A binder for this bacterial polymerase nucleotidyl transferase domain-containing protein has to satisfy two kinds of chemistry at once. The site mixes greasy side chains, which favor being buried, with acidic ones, which are costly to take out of water unless they find a polar or positively charged partner. The binder is a nanobody that approaches this surface mainly through its CDR3 loop.

Target sequence: MIGKRRTSSKAPVARWYRGADIPMRLIRRFARQVAERFHPDKIVLFGSYAYGTPHADSDVDILVIMPARNQLDQAVKIELACDPPFPLDIIVRTPHNMEWQLAEGASFLTEIMTKAKVLYEKKHSGVGTQSRKRLPARRRHRPEKRTIS

Starting nanobody: QVQLVESGGGSVQAGGSLRLSCVASGDTSSLRNLGWFRQAPGKEREGVAALRRSDGSTYYADSVKGRFTVSLDNAKNTVYLQMNSLKPEDTALYYCAASLLRNGKMLSSDRYHYWGQGTQVTVSA

Residues are numbered sequentially along each chain, without an antibody numbering scheme. All structures and effects described here come from computer models, and none has been checked at the bench.

In the starting model, one end of CDR3 lies against a target helix carrying L72, A75, V76 and E79. The loop then reaches the target strand containing L88, D89 and I91, close to the target's D59 and D61. Every substitution below falls in CDR3, and each mutant is compared with the parent sequence, meaning the best design up to that point.

The first mutant carries D110W, and the predicted effect is negative. The binder's aspartate only grazes the target's L72 and R93, yet with tryptophan in its place the model cannot position the nanobody with confidence. Such light contacts do not explain the result.

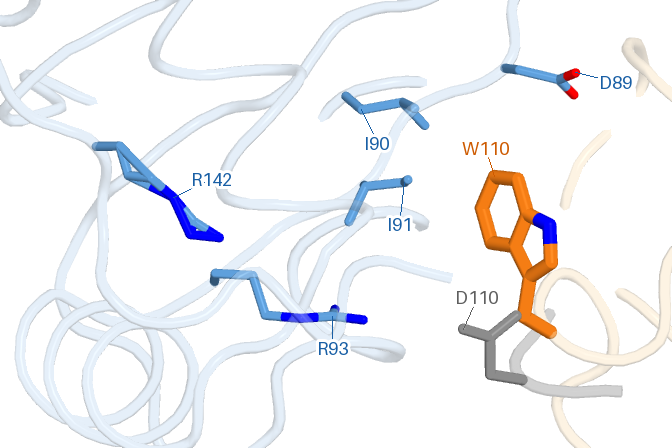
D110W near target residues D89, I90, I91 and R93, with the old side chain in gray, the new one in orange and the target's residues in blue. In every panel, a dashed line is a polar contact in that particular model; a bond that most other predictions lack is treated as absent in the text.

For K105H, the predicted effect is negative. The binder's lysine forms salt bridges with the target's D59 and D61 and lies against its D89, while the histidine mutant has no dependable placement. Histidine is shorter and mostly uncharged at neutral pH, so it probably serves this cluster of carboxylates less well.

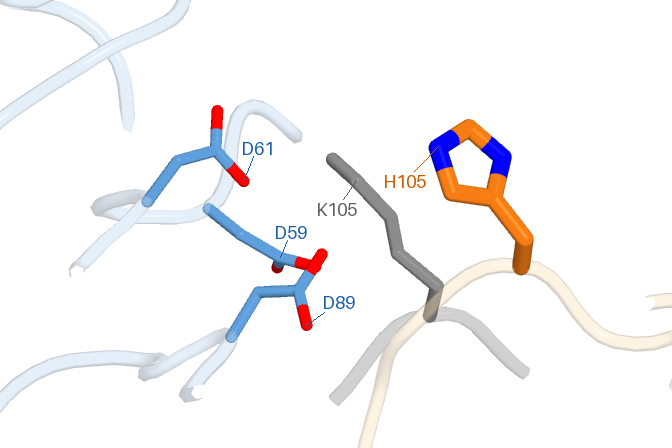
K105H with the target's D59, D61 and D89.

R111W has a strongly negative predicted effect. The binder's arginine does two jobs, pairing with the target's D89 and resting against its I91. Tryptophan could offer a nonpolar face to the isoleucine but no charge to the aspartate, which may be why no convincing complex emerges.

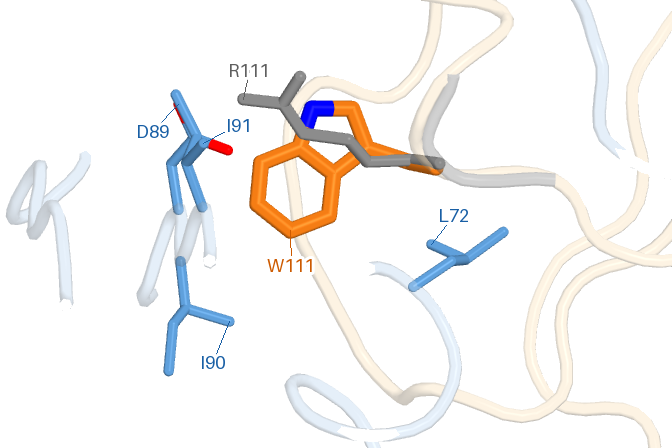
R111W laid onto the parent's pose, with target residues L72, D89, I90 and I91.

With Y112E, the predicted effect is negative by a wide margin. The binder's tyrosine makes only glancing contact with the target's L72, so the contacts do not account for the mutant's uncertain placement. The ring might support the shape of CDR3, or the added negative charge might be unwelcome near an acidic site.

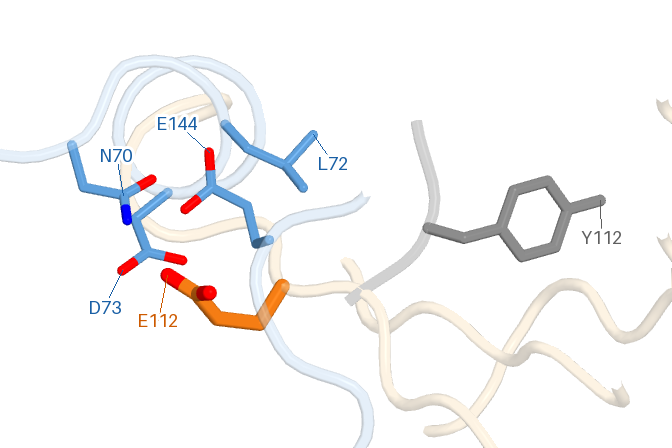
Y112E superimposed on the parent's pose, near the target's N70, L72 and D73.

G104Y gives a large negative predicted effect. The binder's glycine makes a backbone-to-backbone hydrogen bond with the target's L88, and the tyrosine mutant yields no reliable arrangement of the two proteins. Main chains must come close to form such a bond, and an aromatic ring probably obstructs that approach.

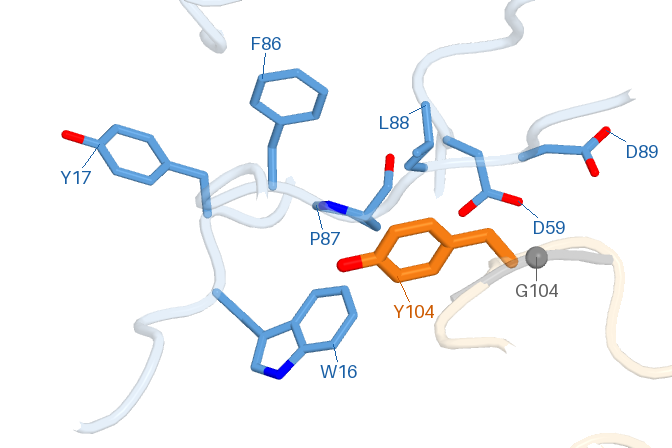
G104Y laid onto the parent's pose, among target residues W16, D59, F86, P87, L88 and D89.

The predicted effect of L101F is strongly negative. The binder's leucine nestles against A75, V76 and E79 on the target helix, whereas the model cannot settle on a position for the phenylalanine mutant. Both side chains are hydrophobic, which suggests that the larger, flat ring is the wrong shape for this spot.

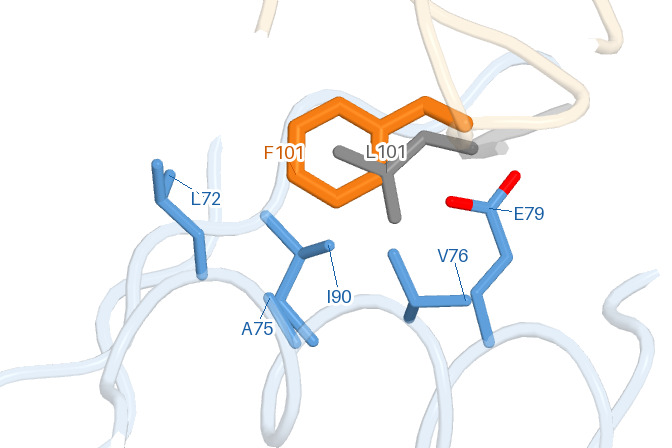
L101F beside the target's L72, A75, V76, E79 and I90.

For N103W, the predicted effect is positive. The binder's asparagine hydrogen-bonds to the target's E79 and lies against E79 and L88. Tryptophan gives up the side-chain hydrogen bond but keeps the backbone one to E79, and it packs against the target's W16, P87 and L88. The nanobody shifts, and its L101 loses contact with the target's E79. Covering this nonpolar patch with a broad indole ring appears to outweigh those losses. This mutant becomes the parent sequence.

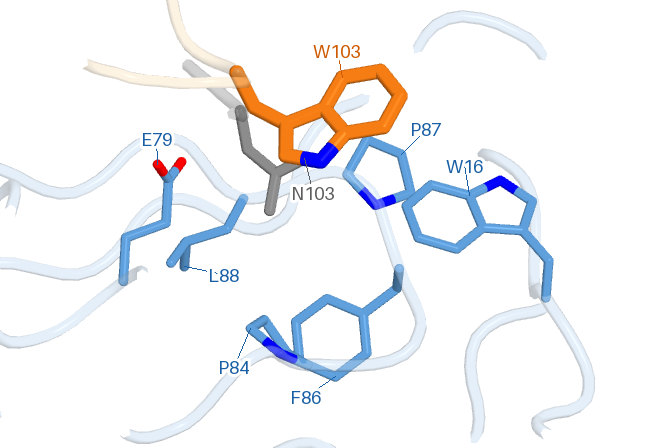
N103W with target residues W16, E79, F86, P87 and L88.

R102N, made on the new parent, has a large negative predicted effect. The binder's arginine forms a salt bridge with the target's D83 and a backbone hydrogen bond to its E79. Asparagine could in principle keep the backbone bond, so the lack of a credible complex points toward the lost charge and reach.

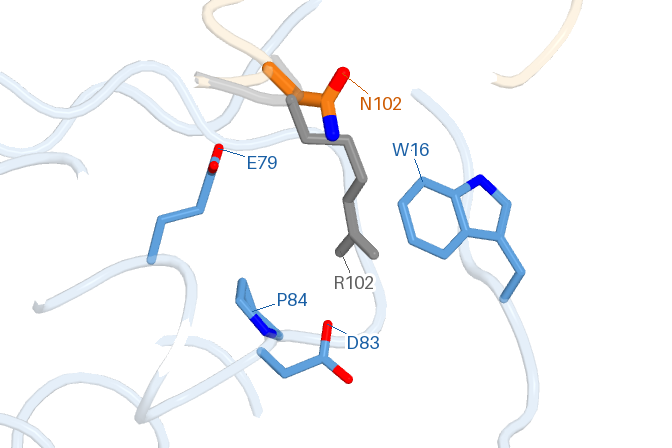
R102N superimposed on the parent's pose, with the target's W16, E79, D83 and P84.

With K105N, the predicted effect is strongly negative. In this parent the binder's lysine makes salt bridges with the target's D89 as well as D59 and D61. The asparagine mutant cannot be placed with any assurance, suggesting that a short, neutral amide is no replacement for a positive charge among these aspartates.

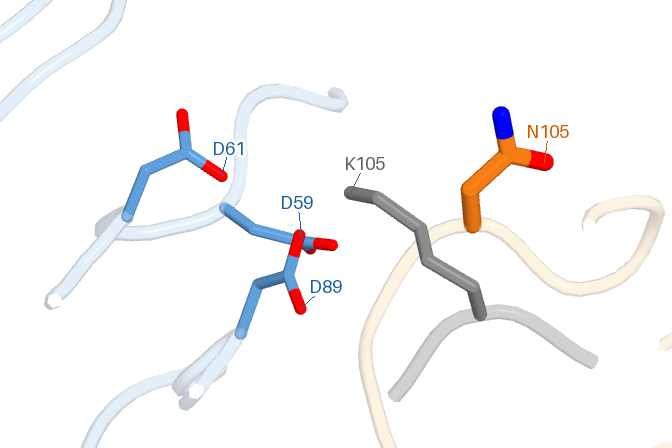
K105N with the target's D59, D61 and D89.

The predicted effect of G104N is negative. The glycine's backbone hydrogen bond to the target's L88 disappears, and the asparagine merely brushes the target's D59, L88 and D89. The penalty is milder than with tyrosine on the earlier parent, but both results fit a position with little room for a side chain.

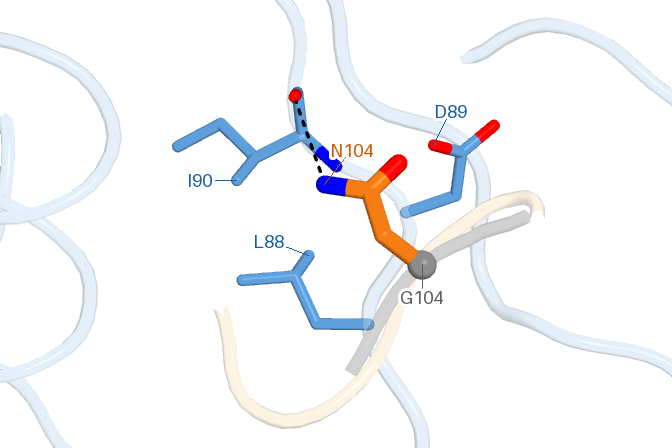
G104N near target residues L88, D89 and I90.

H113N has a positive predicted effect. Histidine and asparagine both rest against the target's L72, so the contact at this position is unchanged. The difference shows up at the binder's L101, which gains contact with the target's L72 and regains it with E79. The smaller side chain may let the loop sit more snugly on the helix. The parent sequence now carries both N103W and H113N.

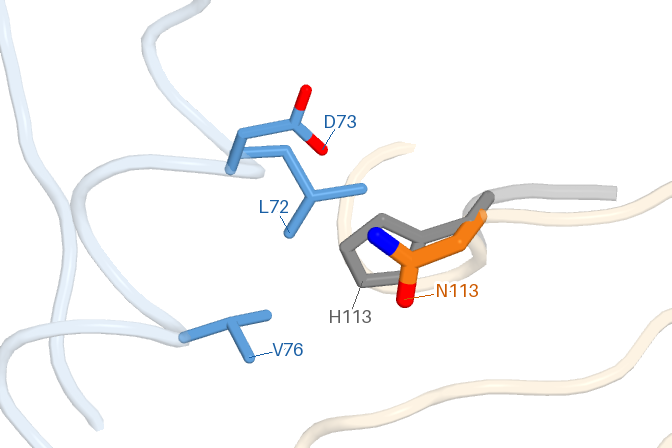
H113N beside the target's L72, D73 and V76.

For L100N, the predicted effect is large and negative. The binder's leucine packs against the target's V76, and the asparagine mutant has no well-defined position on the target. The two side chains are of broadly similar size, so the likely problem is a polar amide facing a nonpolar valine.

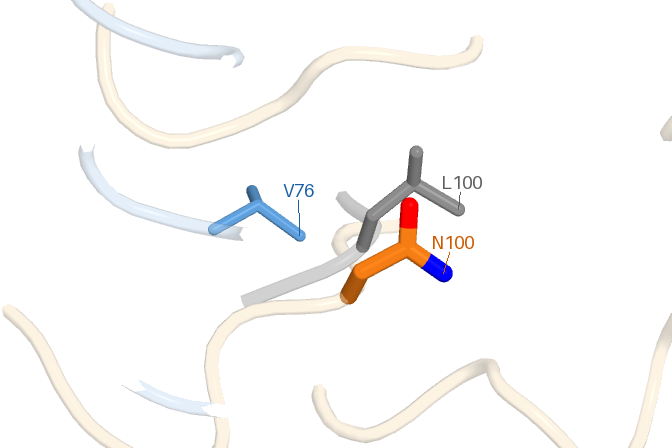
L100N with the target's V76.

The predicted effect of L100Y is also strongly negative. Here a bulky ring replaces the leucine that touches the target's V76, and again the model finds no trustworthy complex. Taken with the asparagine result, this suggests that the position needs a side chain that is both nonpolar and compact.

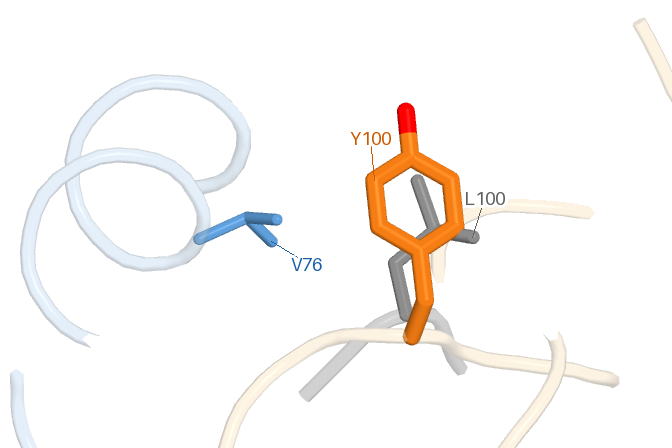
L100Y laid onto the parent's pose, next to the target's V76.

K105H, now made on the parent with N103W and H113N, has a negative predicted effect. This time the mutant can be placed: the salt bridges to the target's D59, D61 and D89 are gone, and histidine only skims D89. The binder's R111 gains a hydrogen bond to the backbone of the target's I90, but that apparently does not make up for the lost charge pairing.

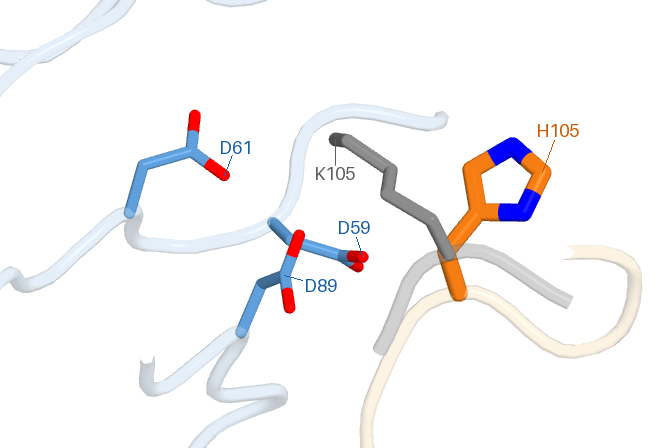
K105H on the updated parent, with the target's D59, D61 and D89.

When D110W is made on this parent, the predicted effect is negative. The binder's aspartate now forms a salt bridge with the target's R93, which tryptophan exchanges for packing against the target's I91. That seems a poor trade, although the bridge cannot be the whole story, since the same substitution also hurts the starting design, which lacks it.

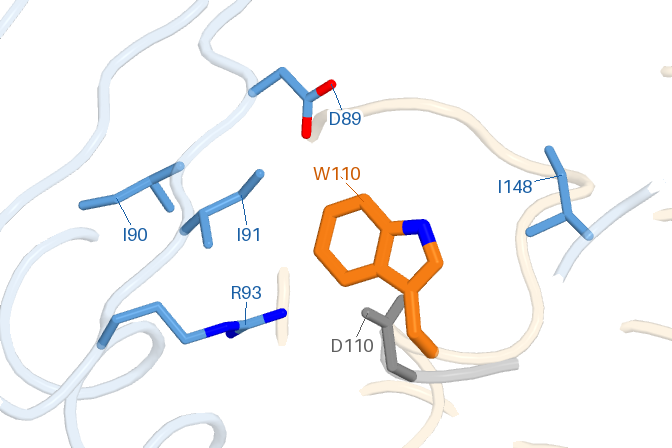
D110W on the updated parent, near target residues D89, I90, I91 and R93.

W103V produces a strongly negative predicted effect. The binder's tryptophan spans the target's W16, P87 and L88, and with valine the nanobody's placement becomes uncertain. Even the original asparagine supports a defined complex, so hydrophobicity alone is not enough. Valine is probably too small to cover the patch, and it cannot make asparagine's side-chain hydrogen bond to the target's E79.

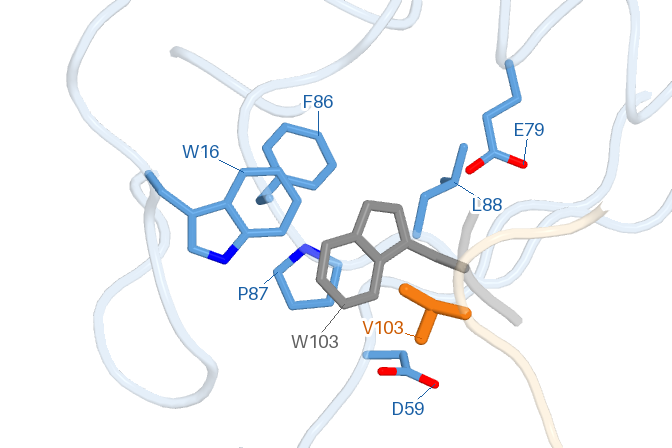
W103V with the target's W16, E79, F86, P87 and L88.

For K105L, the predicted effect is negative and large. Leucine loses the lysine's salt bridges to the target's D59, D61 and D89, keeping only a faint contact with D89. The nanobody moves, its L101 separates from the target's E79, and the backbone hydrogen bonds from its W103 to E79 and from its G104 to L88 are lost. The lysine's charge thus seems to hold the neighboring stretch of loop in place.

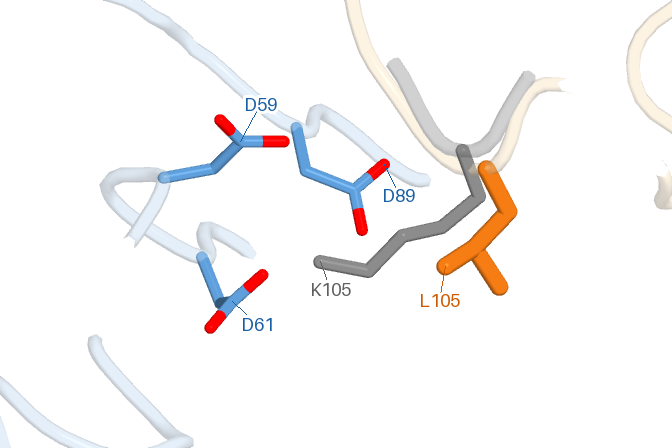
K105L with target residues D59, D61 and D89.

With D110M, the predicted effect is negative. The aspartate's salt bridge to the target's R93 gives way to slight contact between methionine and the target's L72 and R93, and the binder's K105 stops packing against the target's D89. As with tryptophan, a larger, uncharged side chain appears to suit this position less well than a small acidic one.

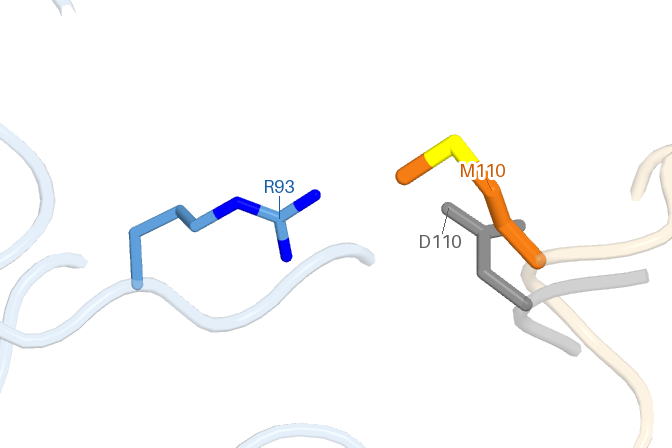
D110M next to the target's R93.

The best design overall is the starting nanobody with N103W and H113N. Their combined predicted effect is large and positive, though the modelled interface is only moderately confident.

Final nanobody: QVQLVESGGGSVQAGGSLRLSCVASGDTSSLRNLGWFRQAPGKEREGVAALRRSDGSTYYADSVKGRFTVSLDNAKNTVYLQMNSLKPEDTALYYCAASLLRWGKMLSSDRYNYWGQGTQVTVSA

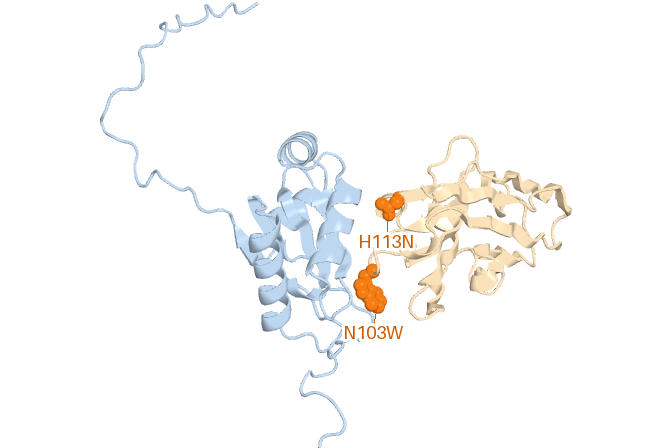
The whole final complex, with the target in pale blue, the binder in pale orange and the side chains that differ from the start as orange spheres.

The predictions favor a CDR3 that matches this site patch by patch. Against the target helix, they favor leucines at binder positions 100 and 101, covering the target's L72, A75, V76 and E79, with asparagine preferred to histidine at 113. Over the target's W16, P87 and L88, they favor the broad ring of tryptophan at binder position 103. Next to it, glycine at 104 appears to let the backbone pair with the target's L88.

The target's aspartates call for long, positively charged side chains: the binder's R102 for D83, its K105 for the cluster of D59, D61 and D89, and its R111 for D89 and the nearby I91. The target's R93 is best met, among the residues tried, by the binder's D110, and the binder's Y112 is worth keeping despite its slight contact. The predictions weigh against removing any of these charges, adding a side chain at binder position 104, putting a small aliphatic residue at 103 or making 100 polar. Added aromatic bulk is favored only at 103, and is disfavored at 100, 101, 104, 110 and 111.